Researcher: This site on a DUF433 domain-containing protein mixes hydrophobic helical side chains with acidic ones, so a nanobody must cover nonpolar surface without stranding charges away from water.

The target sequence is: MNWRERIVIDPSVLTGKPIIKGTRLAVEFIIDLLAHDWTESEILRSYPGLAHEDIQACLMYVSDLLRTERVYPAEISQEVD

The starting nanobody is: QVQLVESGGGMVQPGGSLRLSCAASGFTERPVFMSWVRRAPGKGPEWVSTILWKDGSTYYADSVKGRFTISRDNAKNTLYLQMNSLKPEDTALYYCARVGRSYETGRYEMHWGQGTQVTVSS

Predicted structure:
């Protein structure tokens, strides 16, 4: 599965943050839910348009950010700064 | 201070098995998830598998489904990858990756180990 089929950047949505295609749900939002102890089942129940493969695409996208160097994931909350 | 150390790699013939380990130390929080990522000679990183730490949900690349099993041992802070029915195309440097929260910075951080080499060849 290629995450590029499910993750898009649309400048008119969330100021161009990576989102799940066809939604307004950012990759970083999904990661934040997981970090706050949401399970896959809870995410899919709360957002019925999502599939297991959409969550997988978010995980793959984060992994792809580490192409040639070690980097930290983007901040999930802007209130940290 | 934080460290991820992979081990268990080696040379094996096609059809063989290996079990990789990734020992985590120095982290004060549990991870959000951990993954295995591999890099074959001359290629970019390829995601292999992820396990979510809260509920143990697992995800696999199509190329490894049915052959590889990701698991964890919370008591030892160790991630595992059981690799069966190995093929020459599985030859790569295998890294574990960890995403966790840093309360010092309030940010999510990803850490990688140095990798363990798997070579599948006759």
């Amino acid at each position: 599965m290629n995450w590029r089929e499910r993750i898009v950047i649309d400048p008119s949505v969330l100021t161009g943050k990576p989102i799940i295609k066809g939604t307004r749900l950012a990759v970083e939002f999904i990661i934040d839910l997981l970090a706050h102890d949401w399970t896959e089942s809870e995410i899919l129940r709360s957002y019925p348009g999502l599939a297991h493969e959409d969550i997988q695409a978010c995980l793959m996208y984060v992994s792809d950010l580490l192409r040639t160097e070690r980097v930290y994931p983007a901040e999930i909350s802007q209130e940290v700064d | 201070q934080v460290q991820l150390v992979e081990s268990g790699g080696g040379m094996v013939q096609p059809g063989g098995s290996l079990r990789l380990s990734c020992a985590a130390s120095g982290f004060t929080e549990r991870p959000v998830f951990m993954s295995w990522v591999r890099r074959a000679p001359g290629k970019g990183p390829e995601w292999v598998s992820t396990i979510l730490w809260k509920d143990g949900s697992t995800y696999y690349a199509d190329s490894v489904k049915g052959r590889f099993t990701i698991s964890r041992d919370n008591a030892k802070n160790t991630l595992y990858l059981q690799m069966n029915s190995l093929k020459p195309e599985d030859t790569a440097l295998y890294y574990c990756a960890r995403v966790g929260r840093s309360y010092e910075t309030g940010r999510y951080e990803m850490h990688w180990g140095q990798g363990t080499q798997v070579t599948v060849s006759s």

Modeller: Every effect on binding described here, like every structure, comes from prediction rather than a laboratory test. Each design is built on and compared with the best so far, the template. Numbering is sequential along each chain, and residues are the binder's unless I assign them to the target.

Researcher: How does Thr50Lys+Leu52Pro+Asp55Ser+Arg107Trp affect the starting binder?

Modeller: It probably underperforms by far, with no reliable binding pose. In the template, Thr50 and Leu52 rest on target Leu59, Asp55 meets target Thr39, and Arg107 forms a salt bridge with target Glu75. Burying lysine or distorting CDR2 with proline could each be costly, but the mutations cannot be separated.

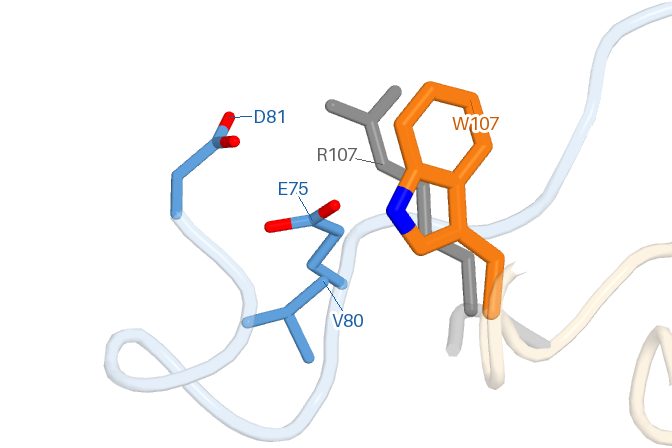
Arg107Trp is overlaid on the template's pose, old side chain gray and new orange, with target Glu75, Val80 and Asp81 in blue. The close-ups each come from a single predicted structure, whose polar contacts are dashed; the discussion ignores those that don't recur across predictions.

Researcher: How does Arg30Lys+Ser57Thr+Tyr108Leu+Glu109Thr alter the interaction?

Modeller: The predicted interaction is enhanced, and this becomes the template. Tyr108 lies against target Ala35 and Ile76, whereas Leu108 reaches target Ile31 in a shifted pose, and Arg101 gains a hydrogen bond to target His36. Position 30 loses its salt bridge to target Asp37, position 109 loses faint contacts, and position 57 still grazes target Glu40. Removing a glutamate near an acidic target may help, though no mutation earns individual credit.

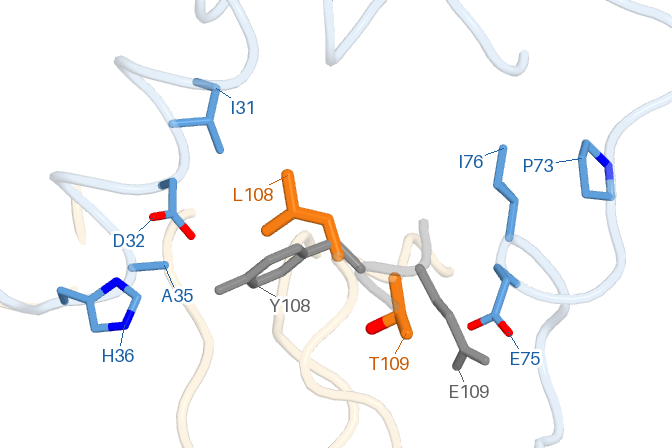
Tyr108Leu+Glu109Thr is shown with target Ile31, Ala35, Pro73 and Ile76.

Researcher: Is Leu52Gly+Asp55Tyr+Leu108Ile+His111Tyr worth synthesizing for tighter binding?

Modeller: No, it is predicted to bind far worse and cannot be placed confidently. Glycine removes the side chain covering target Leu34 and Leu59, a plausible cause. The others alter contacts with target Thr39, Ile31 and, marginally, Ser77.

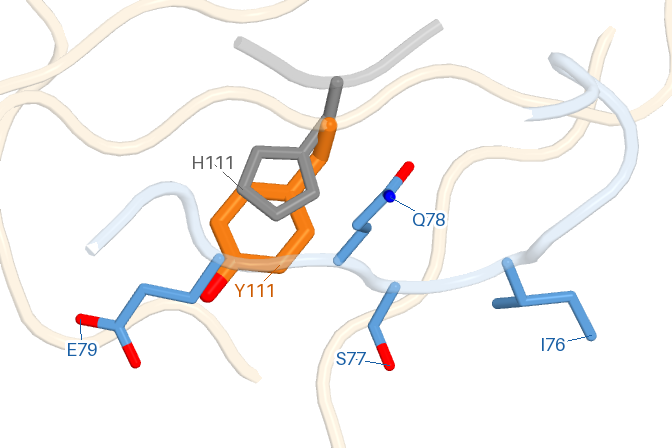
His111Tyr is shown with target Ile76, Ser77, Gln78 and Glu79.

Researcher: How does Val99Leu compare with the template in affinity?

Modeller: It is predicted to outperform it by a wide margin and is carried forward. In CDR3, Val99 grazes target Val62, while Leu99 grazes target Ile31. The pose shifts: Pro45 gains target Leu66, Leu108 moves to target Ala35, Phe33 leaves target Ile31, and Arg101 loses its hydrogen bond. The longer side chain may reseat the binder, since its own contact hardly explains the gain.

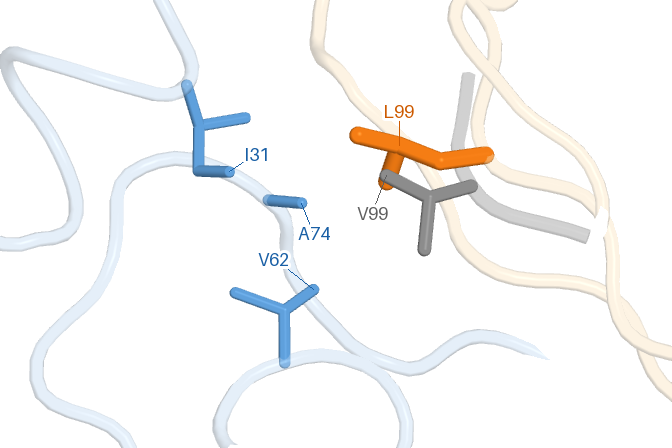
Val99Leu is shown with target Ile31, Val62 and Ala74.

Researcher: Evaluate Glu29Phe+Glu104Ser+Thr109Ser+Met110Leu against the template.

Modeller: It probably underperforms by a large margin. Met110 spans target Val62 and Ile76, but Leu110 meets target Leu66 instead. Position 109 lets go of target Ser77, and Pro45 and Leu108 lose their packing. Positions 29 and 104 make no lasting contact either way, so I suspect that branched leucine cannot replace flexible methionine.

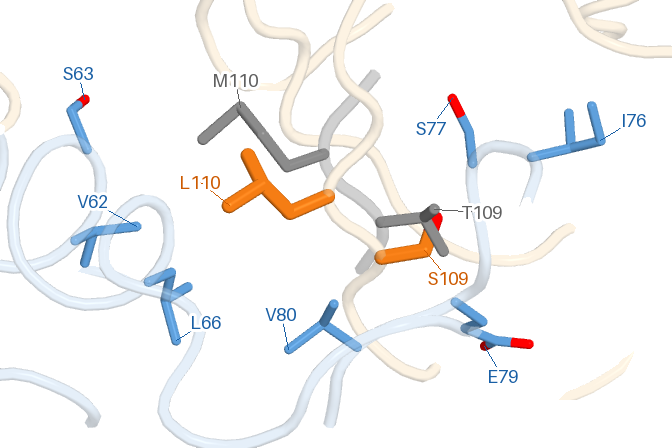
Met110Leu+Thr109Ser is shown with target Val62, Leu66, Ile76 and Ser77.

Researcher: What does Phe33Leu do to the interaction?

Modeller: The modelled interaction is greatly diminished. The CDR1 ring covers target Leu59 and Val62, whereas leucine only brushes target Leu34 and Leu59. Despite new contacts elsewhere, Ser35 loses its hydrogen bond to target Ser63, and Leu52 slips off target Leu59. The broad ring probably keeps its neighbours seated.

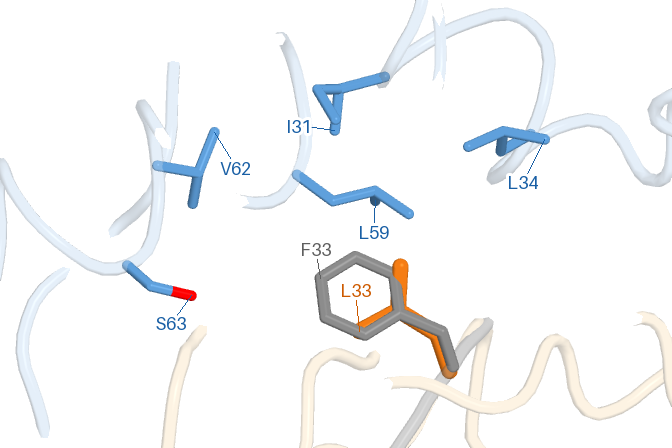
Phe33Leu is shown with target Leu34, Leu59, Val62 and Ser63.

Researcher: Is Thr58Leu+Arg101Leu+Leu108Val+Met110Asn worth making?

Modeller: No, much weaker binding is expected. Leu101 gains packing against target Ala35, which Val108 now scarcely reaches, and position 58 still grazes target His52. Asn110 trades target Val62 and Ile76 for target Leu66, and the Ser35 hydrogen bond disappears. A short polar amide may suit methionine's hydrophobic patch poorly.

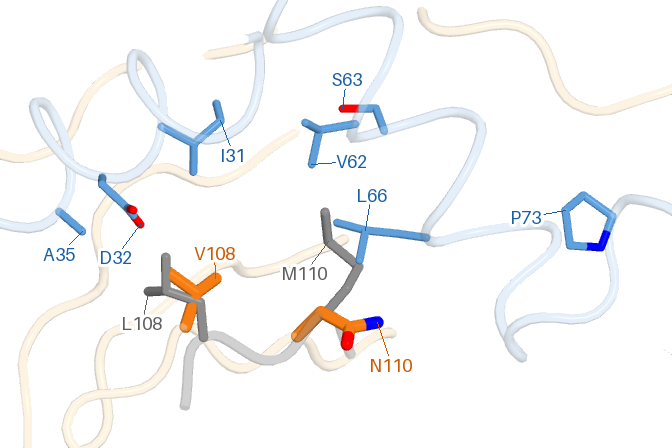
Met110Asn+Leu108Val is shown with target Ala35, Val62 and Leu66.

Researcher: Where does Thr109Val stand in affinity?

Modeller: It matches the template closely in the prediction, so threonine stays. Packing moves from target Ser77 to target Glu79, and the tie suggests that the hydroxyl is dispensable.

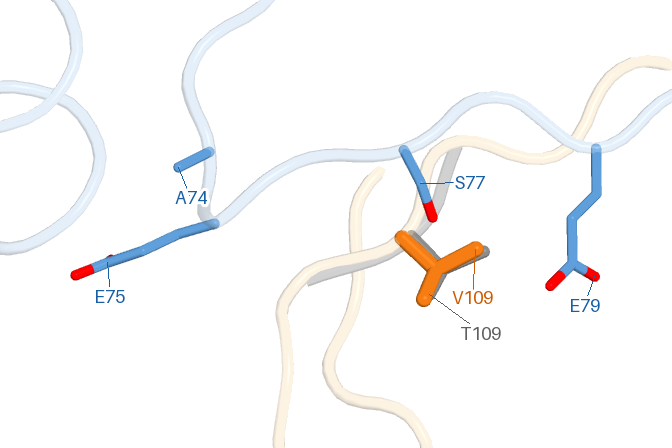
Thr109Val is shown with target Ser77 and Glu79.

Researcher: How does Thr109Arg affect the binder?

Modeller: It probably matches the template, which is retained. The pose shifts and contact with target Ser77 disappears, so that contact seems to matter little. Arginine finds no stable partner despite the target's nearby acidic loop.

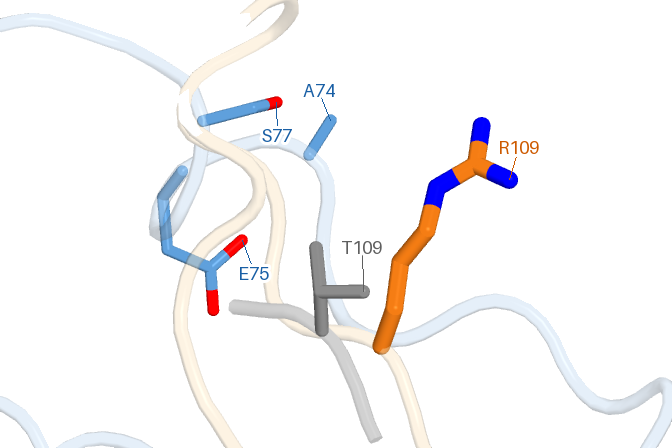
Thr109Arg is shown with target Ala74, Glu75 and Ser77.

Researcher: How does Leu52Lys+Asp55Ser+Thr109Tyr+His111Ser change the interaction?

Modeller: The computed interaction is sharply diminished, with no dependable pose. Lysine would bring charge against target Leu34 and Leu59, and serine may be too short to keep His111's hydrogen bond to target Glu79. Contacts with target Thr39 and Ser77 are also at stake, so the cause is uncertain.

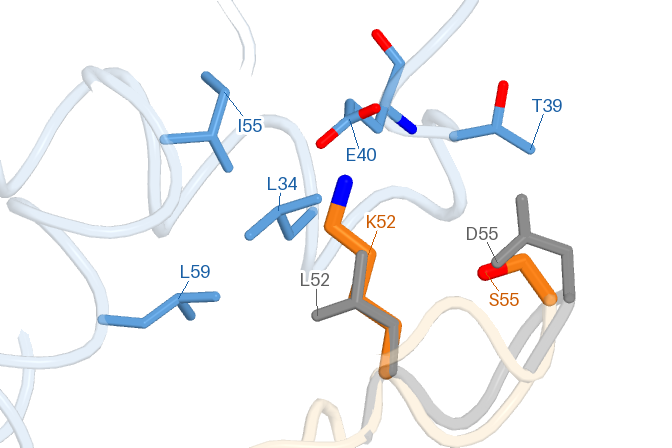
Leu52Lys+Asp55Ser is overlaid on the template's pose with target Leu34, Thr39 and Leu59.

Researcher: Would Tyr59Phe+Arg101Lys+Thr109Val+Met110Asp merit synthesis?

Modeller: No, it is predicted to bind far worse. Phe59 keeps the ring's packing but loses the hydrogen bond to target Glu40, and Asp110 abandons target Val62 and Ile76 for target Leu66. Lys101 grazes the same residues as arginine, and Thr109Val alone is neutral. The missing hydroxyl and the charge at 110 are therefore the likelier causes.

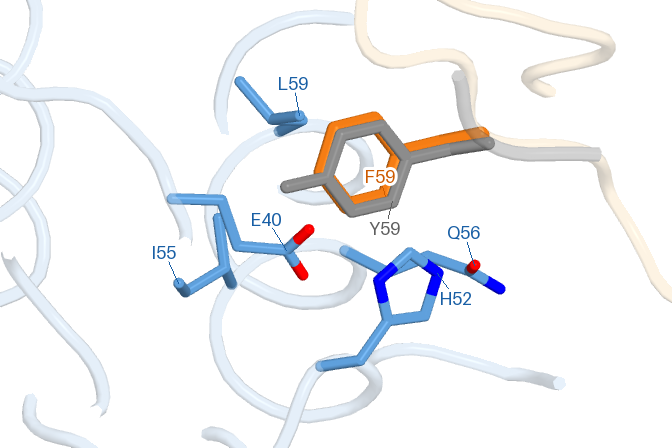
Tyr59Phe is shown with target Glu40, His52, Ile55, Gln56 and Leu59.

Researcher: How does Phe33Asp+Leu52Val+Tyr59Ala+Leu99Trp compare in affinity?

Modeller: It is predicted to fall far short, without a trustworthy pose. Three side chains surrounding target Leu59 shrink or become charged, probably dismantling the hydrophobic centre. Tryptophan also adds bulk where Leu99 just reaches target Ile31.

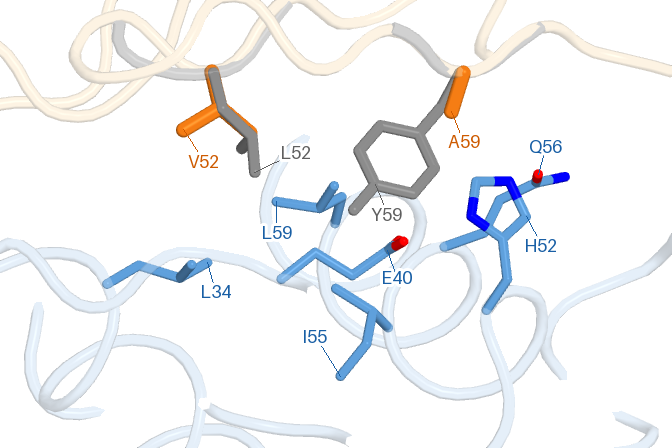
Tyr59Ala+Leu52Val is overlaid on the template's pose with target Leu34, Glu40 and Leu59.

Researcher: Evaluate Phe33Ile+Ser35Leu+Asp55Thr+Thr58His.

Modeller: It probably underperforms severely, and its placement is unresolved. Isoleucine removes the ring over target Leu59 and Val62, and leucine cannot reproduce Ser35's hydrogen bond to target Ser63. The changes beside target Thr39 and His52 may contribute too.

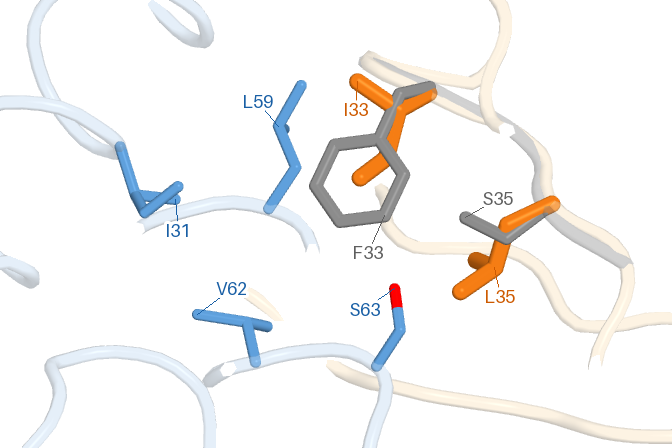
Phe33Ile+Ser35Leu is overlaid on the template's pose with target Leu59, Val62 and Ser63.

Researcher: State how Leu52Tyr alters the interaction.

Modeller: The predicted interaction is greatly diminished, and no convincing pose emerges. Leucine fits against target Leu34 and Leu59, where a larger, rigid ring with a polar tip probably lacks room.

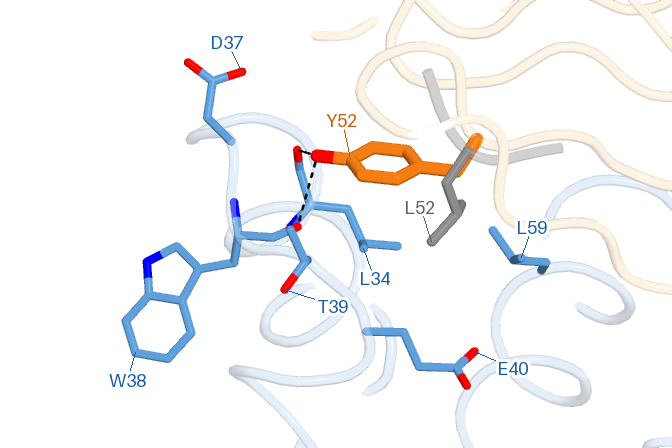
Leu52Tyr is overlaid on the template's pose with target Leu34, Trp38 and Leu59.

Researcher: Is Lys30Ser+Ser102Asp+Glu104Ser+Thr109Ser worth synthesizing?

Modeller: No, weaker binding is expected. Of these positions only 109 has a steady contact, with target Ser77, and it is lost. Pro45 also leaves target Leu66 as the pose shifts. These contacts explain little, though losing net positive charge may hurt against an acidic surface.

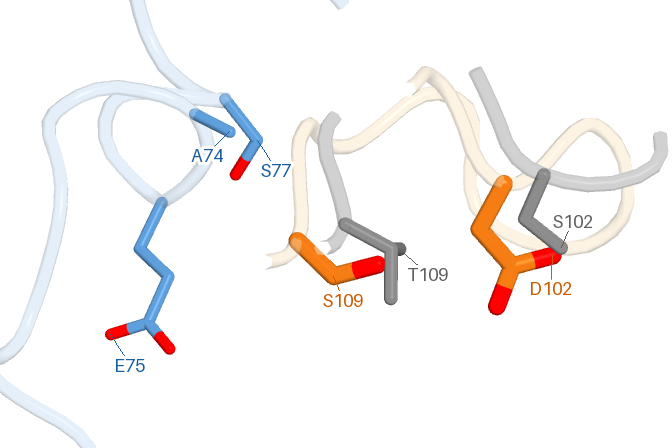
Thr109Ser+Ser102Asp is shown with target Ala74, Glu75 and Ser77.

Researcher: How does Arg107Glu compare in affinity?

Modeller: It is predicted to fall short of the template. Arginine brushes target Pro73 and Glu75, while glutamate holds no contact, and the framework shifts toward target Arg67. Repulsion from target Glu75 is a reasonable inference.

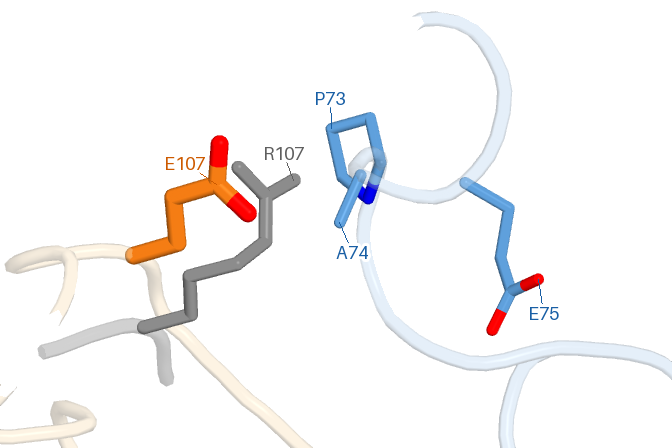
Arg107Glu is shown with target Pro73, Ala74 and Glu75.

Researcher: How does Arg101Gln affect the binder?

Modeller: It probably underperforms by far, with no reliable pose. Arg101 only skims target Ala35 and His36, so contacts do not explain this. Longer-range attraction or support for CDR3's shape might.

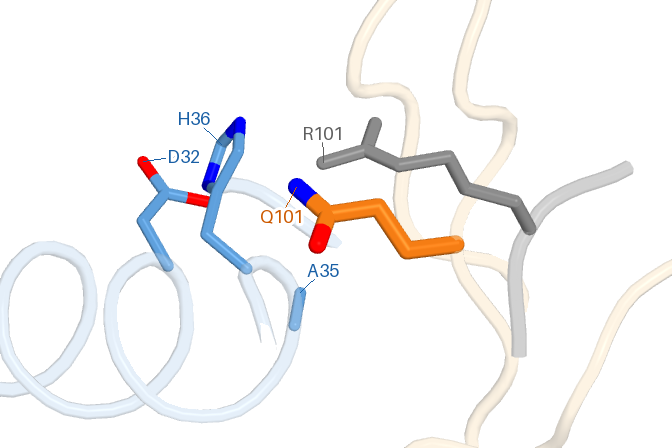
Arg101Gln is overlaid on the template's pose with target Asp32, Ala35 and His36.

Researcher: Which design is best overall?

Modeller: Arg30Lys+Ser57Thr+Val99Leu+Tyr108Leu+Glu109Thr, which has a confidently modelled interface and is predicted to bind far better than the start.

Its sequence is: QVQLVESGGGMVQPGGSLRLSCAASGFTEKPVFMSWVRRAPGKGPEWVSTILWKDGTTYYADSVKGRFTISRDNAKNTLYLQMNSLKPEDTALYYCARLGRSYETGRLTMHWGQGTQVTVSS

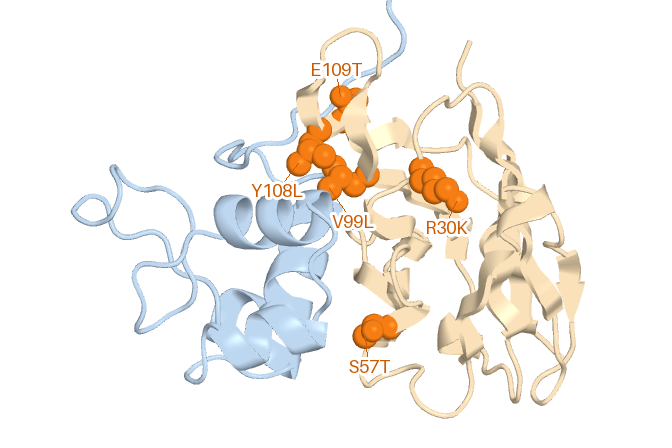
The whole complex shows the target in pale blue and the binder in pale orange, with side chains that differ from the start as orange spheres.

Researcher: What does this target want from a binder?

Modeller: The predictions favor closely fitted hydrophobic cover over target Leu34, Leu59 and Val62. Single mutations support an aromatic ring at 33 and leucine at 52, along with leucine at 99 and arginine at 101 despite their light contacts. Evidence is less direct for flexible Met110 across target Val62 and Ile76, and for hydrogen bonds from Tyr59, Ser35 and His111 to target Glu40, Ser63 and Glu79, respectively.

Position 109 accepts threonine, valine or arginine. The predictions argue against shrinking 33, enlarging 52 or making 107 acidic and, more tentatively, against placing charged or polar side chains on the hydrophobic patch.